# Reshaping a nanobody against a glutaredoxin domain protein

The target was a glutaredoxin domain-containing protein from Rhodospirillales. The site combined a strand surface, a neighbouring helical face and adjoining loops.

Target sequence: MLVELYARKDCVFCGKVRAWFARHQIPYIEHTVSGVDDFARMQERLPGARSIPQVVIDDHLIGGLDTLLRYEGPLLERLKGPTPPLDAAPAASPSS

Starting nanobody: EVQLVESGGGLVQAGGSLRLSCVASGITLSPYHNAWYRQPPGNERDWVATILLDVTDYADSVKGRFTVSRDNAKNTLYLQMNSLEPEDTATYYCWDHQRGIWGQGTLVTVSS

A model of the two together, with the target as the first chain:
Amino acid sequence: MLVELYARKDCVFCGKVRAWFARHQIPYIEHTVSGVDDFARMQERLPGARSIPQVVIDDHLIGGLDTLLRYEGPLLERLKGPTPPLDAAPAASPSS
Amino acid sequence: EVQLVESGGGLVQAGGSLRLSCVASGITLSPYHNAWYRQPPGNERDWVATILLDVTDYADSVKGRFTVSRDNAKNTLYLQMNSLEPEDTATYYCWDHQRGIWGQGTLVTVSS
């Protein structure tokens, strides 16, 4: 399972997401968004992303800090579950 | 053209049931984060239900009566609405979070 974070270094909400990942020992890849071009590249991949931070799991946009906190239990269960779904190779469309 | 199309709305008596569908065309519906919202006459859109990963979540006013589901093979999001009340009268919209797009809406009218 691949976890990605779109974030900026001096962003308070981004720092809270990083702390959440660290607290729950979730490894992730960070993409720096430090200007208009970086933001546009994020939106080209993820048209629904209108701010930072944004969390992506297996190429699918989950949301920002408020989504992480609201769905913390289910997200942790998915990310730390003892067995991934039987079709661990994702059936998700590569066209997205 | 990329769009979401809701259907299944109509007039129903209080206590009745309806099943709404939202079919995506021009895109594959996101398999992770989708939602239903509703706009009562003369009011703002209110959140109704979310499906995120394998988990569903509901507004308190519909909890226990409405069920959101997704059929990825049919590229369709559903909302099963049971025990309908006049307060459920609204235009219902589906939302695809990854694409940031709304459907055009389907009207549900619940009469007493």

All structures and binding effects here were predicted from computer models of the interface, with nothing measured. Numbering runs sequentially along each chain, without an antibody scheme.

In the starting design, the first baseline, the nanobody's CDR1 lay against target I57, H60 and I62. CDR2 covered the helical residues R70, Y71, P74, L75 and R78, while CDR3 met G48, H60 and L61. Every edit was on the nanobody.

## Candidate 1: L53->E and D57->S

The L53->E and D57->S changes were predicted to hurt binding badly. In CDR2, L53 had leaned on target R78, while D57 had made a salt bridge to target R70 and a hydrogen bond to Y71. Serine lacks that charge, but no reliable pose emerged to show what happened.

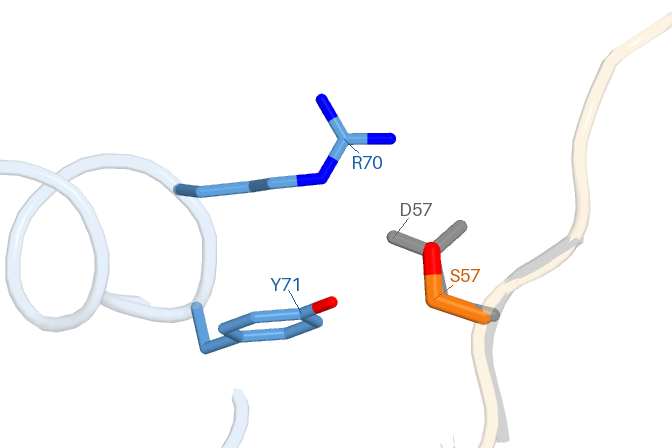
D57->S overlaid on the baseline pose near target R70 and Y71, with the old side chain gray, the new orange and the target blue. These views use one predicted model apiece and draw its polar contacts as dashes; a bond that most other predictions lack is treated as absent in the text.

## Candidate 2: Y32->I and D57->Q

The Y32->I, D57->Q variant showed far poorer predicted binding and could not be placed confidently. CDR1's Y32 had rested on target I57, H60 and I62 and hydrogen-bonded to R78. Isoleucine lacks its ring and hydroxyl, and glutamine cannot form D57's salt bridge, so either edit could have been responsible.

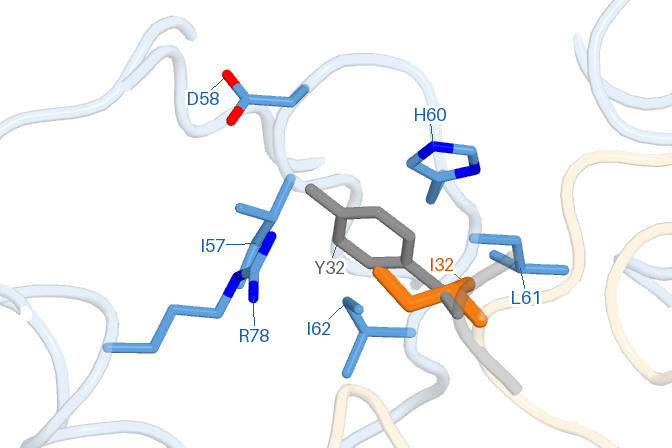
Y32->I beside target I57, H60, I62 and R78.

## Candidate 3: P31->E and D57->L

With P31->E and D57->L, the baseline was expected to remain much the better binder. CDR1's P31 had touched target H60, and the new pose was uncertain. Three poor candidates had now lost D57, suggesting its charge mattered, though each carried a second edit.

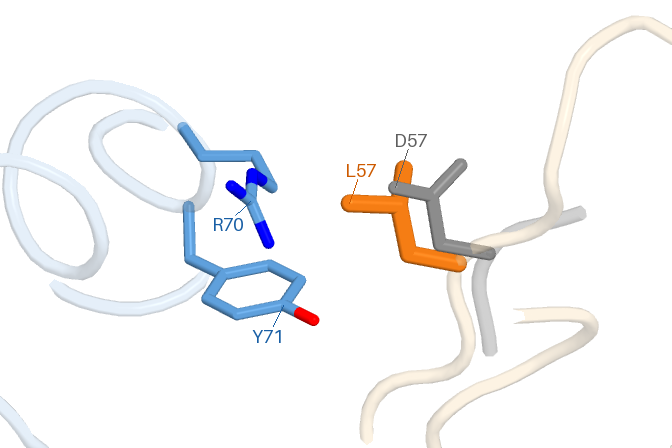
D57->L near target R70 and Y71.

## Candidate 4: L52->F and Q98->E

The L52->F and Q98->E changes helped predicted binding. In CDR2, the phenylalanine kept leucine's contacts with target Y71 and L75 and also reached I62 and T67. In CDR3, E98 preserved the hydrogen bonds to the backbone of target G48 and L61 and added one to H60. Either gain might have outweighed the loss of H33's bond to the target I62 backbone. Both edits entered the baseline.

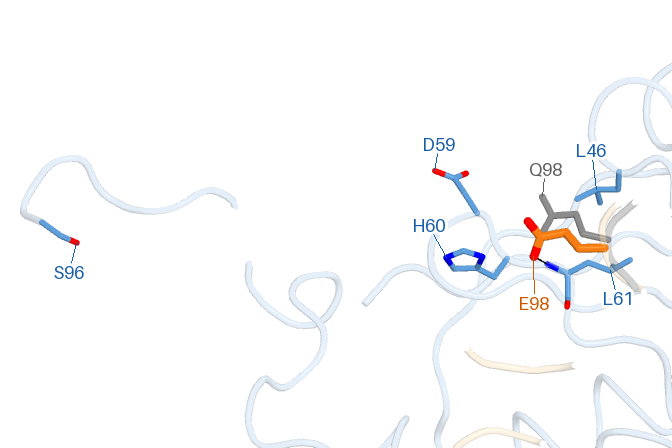
Q98->E beside target D59, H60 and L61.

## Candidate 5: Y32->W and H33->K

The Y32->W, H33->K variant showed better modelled binding. W32 still covered target H60, I62 and R78, but left I57 and hydrogen-bonded to H60 instead of R78. Nanobody H33 had only grazed target I62, whereas the longer lysine reached T67 with a hydrogen bond. Their contributions could not be separated, and both were carried forward.

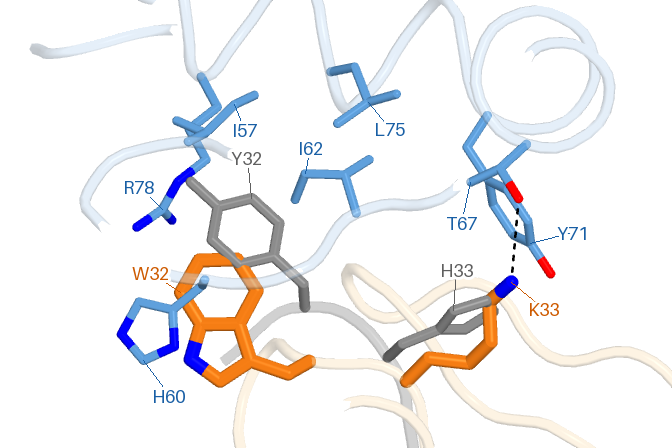
Y32->W and H33->K among target H60, I62, T67 and R78.

## Candidate 6: L53->F and E98->M

Against L53->F and E98->M, the baseline was predicted to bind far better. L53 had sat on target P74 and L75, where a ring might have been too bulky, and methionine could not reproduce E98's side-chain hydrogen bonding. Without a trustworthy pose, both explanations remained guesses.

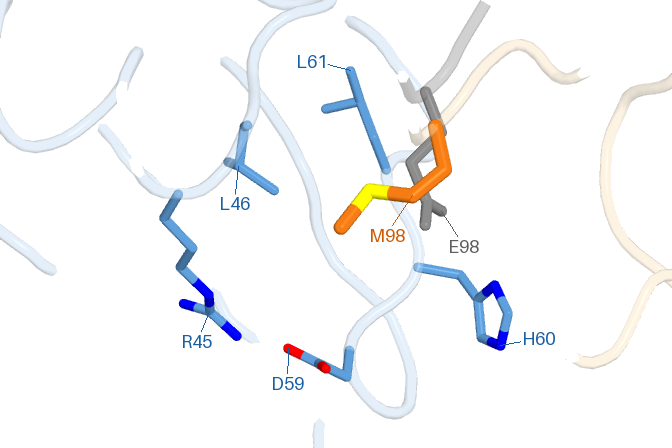
E98->M near target D59, H60 and L61.

## Candidate 7: F52->Y

The F52->Y change sharply hurt predicted binding. Tyrosine kept the packing on target I62, T67 and Y71 and even gained a hydrogen bond to the I62 backbone, so the contacts did not explain the result. Perhaps burying a hydroxyl in this largely nonpolar patch cost more than the bond repaid.

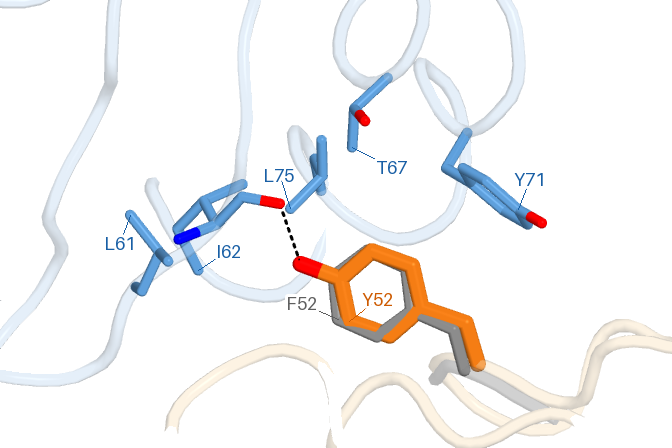
F52->Y against target I62, T67 and Y71.

## Candidate 8: D57->I and R99->F

The D57->I, R99->F variant showed poorer computed binding. The isoleucine traded D57's hydrogen bond to target Y71 for simple packing. In CDR3, F99 settled on target P47, which the arginine had only brushed. That nonpolar contact may have been too little to offset losing an acid near target R70.

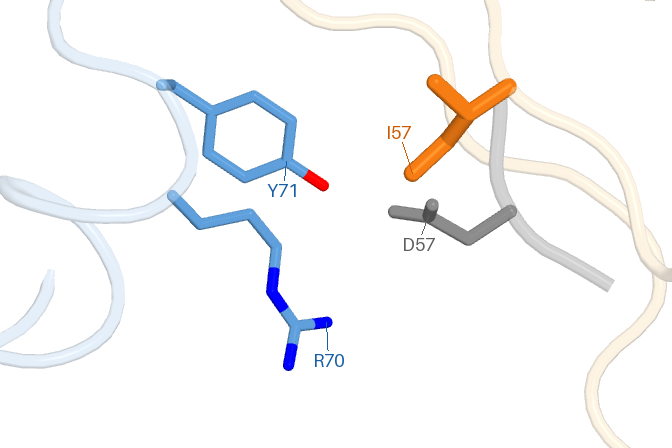
D57->I beside target R70 and Y71.

## Candidate 9: F52->M

With F52->M, the baseline was roughly matched as a predicted binder, and it stayed in place. Methionine held target Y71 but let go of I62 and T67, while nanobody W32 picked up target M1 and I57. A flexible nonpolar side chain apparently sufficed here.

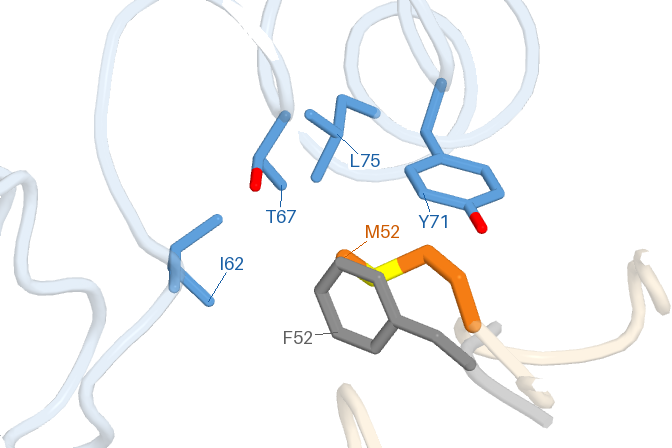
F52->M among target I62, T67, Y71 and L75.

## Candidate 10: W32->H and F52->D

The W32->H and F52->D changes were predicted to hurt binding severely, and no convincing pose was found. Both original rings had covered target I62. Shrinking one and replacing the other with a charge probably left that hydrophobic surface poorly matched.

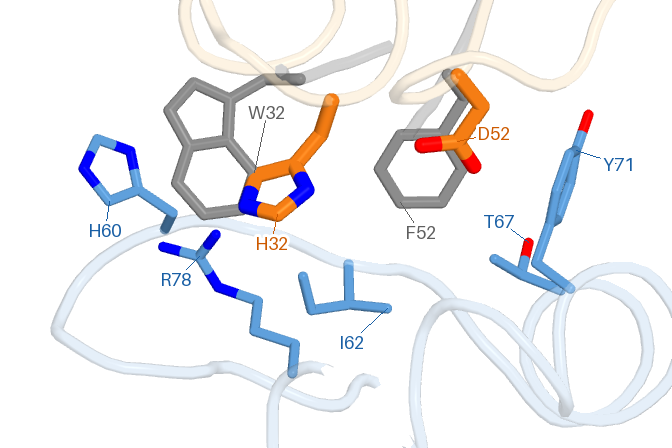
W32->H and F52->D overlaid on the baseline pose near target H60, I62, Y71 and R78.

## Candidate 11: P31->Y

The P31->Y variant showed much poorer predicted binding. Proline had scarcely met target R78, whereas tyrosine packed against it and made a hydrogen bond. However, nanobody W32 lost its bond to target H60, and L53 left target L75. These shifts hardly explained so large a drop, but proline may have helped shape CDR1.

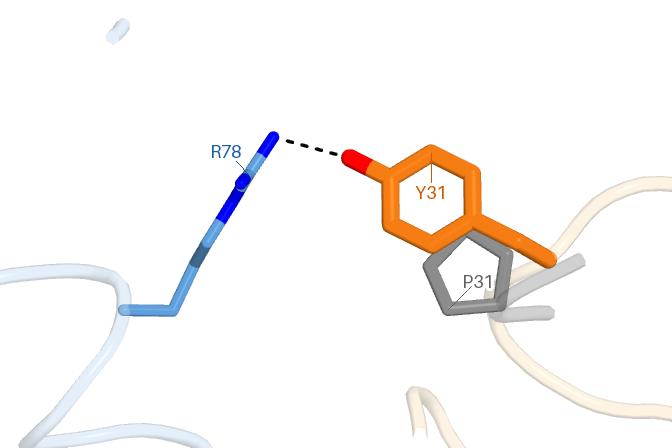
P31->Y next to target R78.

## Candidate 12: G100->R

Against G100->R, the baseline was expected to be by far the better binder. This CDR3 glycine had just skimmed target G48. Arginine pressed on P47, G48 and R50, putting two positive charges close together. Nanobody K33 and D57 also lost their hydrogen bonds to target T67 and Y71, suggesting that crowding or repulsion had shifted the whole interface.

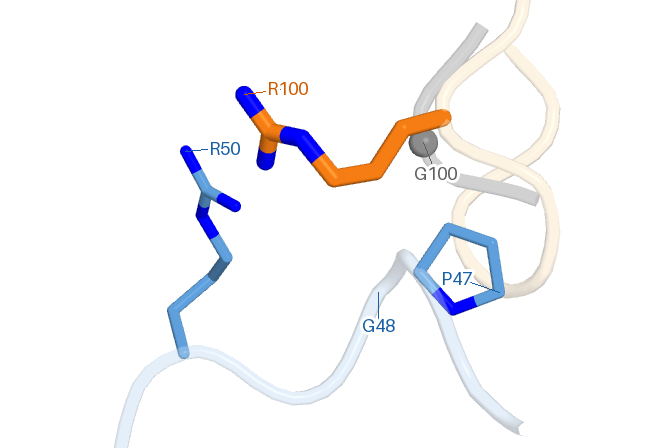
G100->R beside target P47, G48 and R50.

## Candidate 13: F52->L and G100->H

The F52->L and G100->H changes greatly hurt modelled binding. Leucine touched target Y71 and L75 but gave up I62 and T67, while histidine lay against target P47 and R50. Since methionine had lost the same contacts harmlessly, bulk at position 100 was the likelier cause, though it was not isolated here.

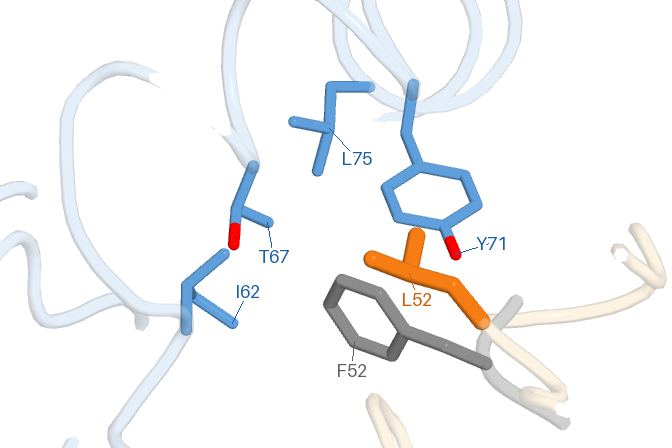
F52->L among target I62, T67, Y71 and L75.

## Candidate 14: H97->L

The H97->L variant showed better predicted binding and became the baseline. Both CDR3 residues packed on target L61, but leucine was plausibly the better partner for that aliphatic side chain. Nanobody W32 also spread onto target M1 and I57 and lost its H60 hydrogen bond, although the same shift had brought no gain in candidate 9.

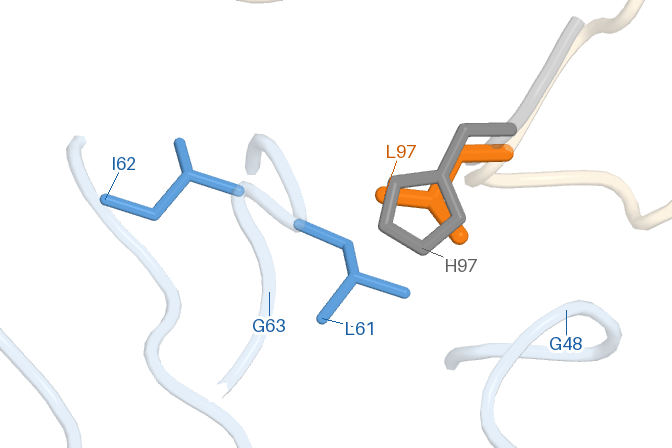
H97->L beside target L61, I62 and G63.

## Candidate 15: F52->H and L53->F

With F52->H and L53->F, the baseline was predicted to stay far ahead. F52 had spanned target I62, T67, Y71 and L75, with L53 on P74 and R78. The variant had no dependable pose. A polar ring at 52 could have been at fault, but F53 had also appeared in candidate 6.

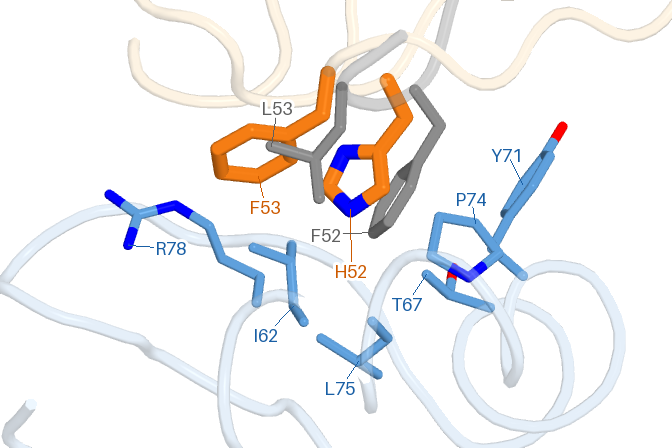
F52->H and L53->F overlaid on the baseline pose near target I62, Y71, P74, L75 and R78.

## Candidate 16: W32->Y and V55->M

The W32->Y and V55->M changes strongly hurt predicted binding. Tyrosine regained its hydrogen bond to target R78 but lacked tryptophan's packing on M1, L75 and R78. In CDR2, methionine kept valine's contact with target P74 and added Y71. Lost coverage at 32 or crowding at 55 could have explained the drop.

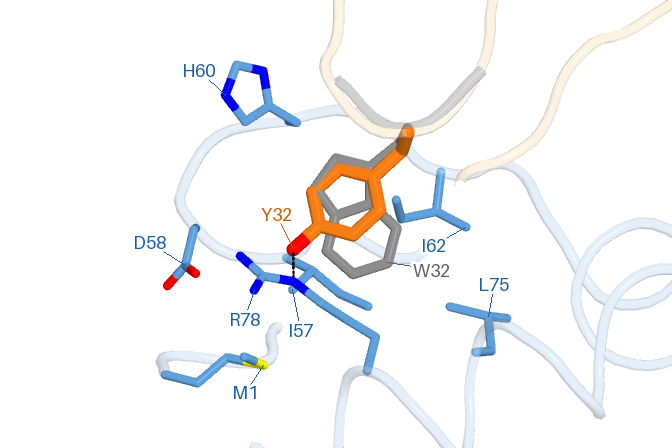
W32->Y among target M1, I57, H60, I62, L75 and R78.

## The final design

Candidate 14 was the best overall, carrying Y32->W, H33->K, L52->F, H97->L and Q98->E. It had a confidently modelled interface and far better predicted binding than the start.

Final nanobody: EVQLVESGGGLVQAGGSLRLSCVASGITLSPWKNAWYRQPPGNERDWVATIFLDVTDYADSVKGRFTVSRDNAKNTLYLQMNSLEPEDTATYYCWDLERGIWGQGTLVTVSS

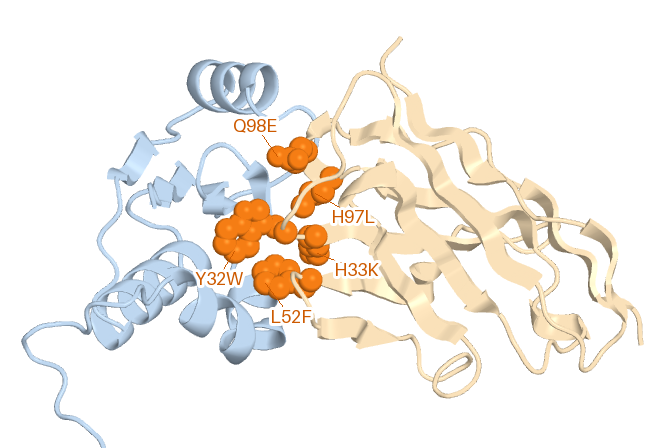
The final complex, with the target pale blue, the nanobody pale orange and side chains that differ from the start as orange spheres.

## What this target wants

The predictions favored a nonpolar core: a broad aromatic at nanobody position 32 across target I57, H60 and I62, phenylalanine or methionine at 52 against target Y71, and leucine at 97 on target L61. Around it, they favored nanobody K33 reaching target T67, D57 pairing with target R70 and Y71, and E98 bonding to target H60 and the nearby backbone. The evidence for positions 32, 33, 57 and 98 came only from paired edits.

They disfavored polar groups at nanobody position 52, tyrosine in place of P31, and bulk at G100, particularly a positive charge beside target R50. Less certainly, they favored keeping the modest aliphatic L53 and V55 over target P74.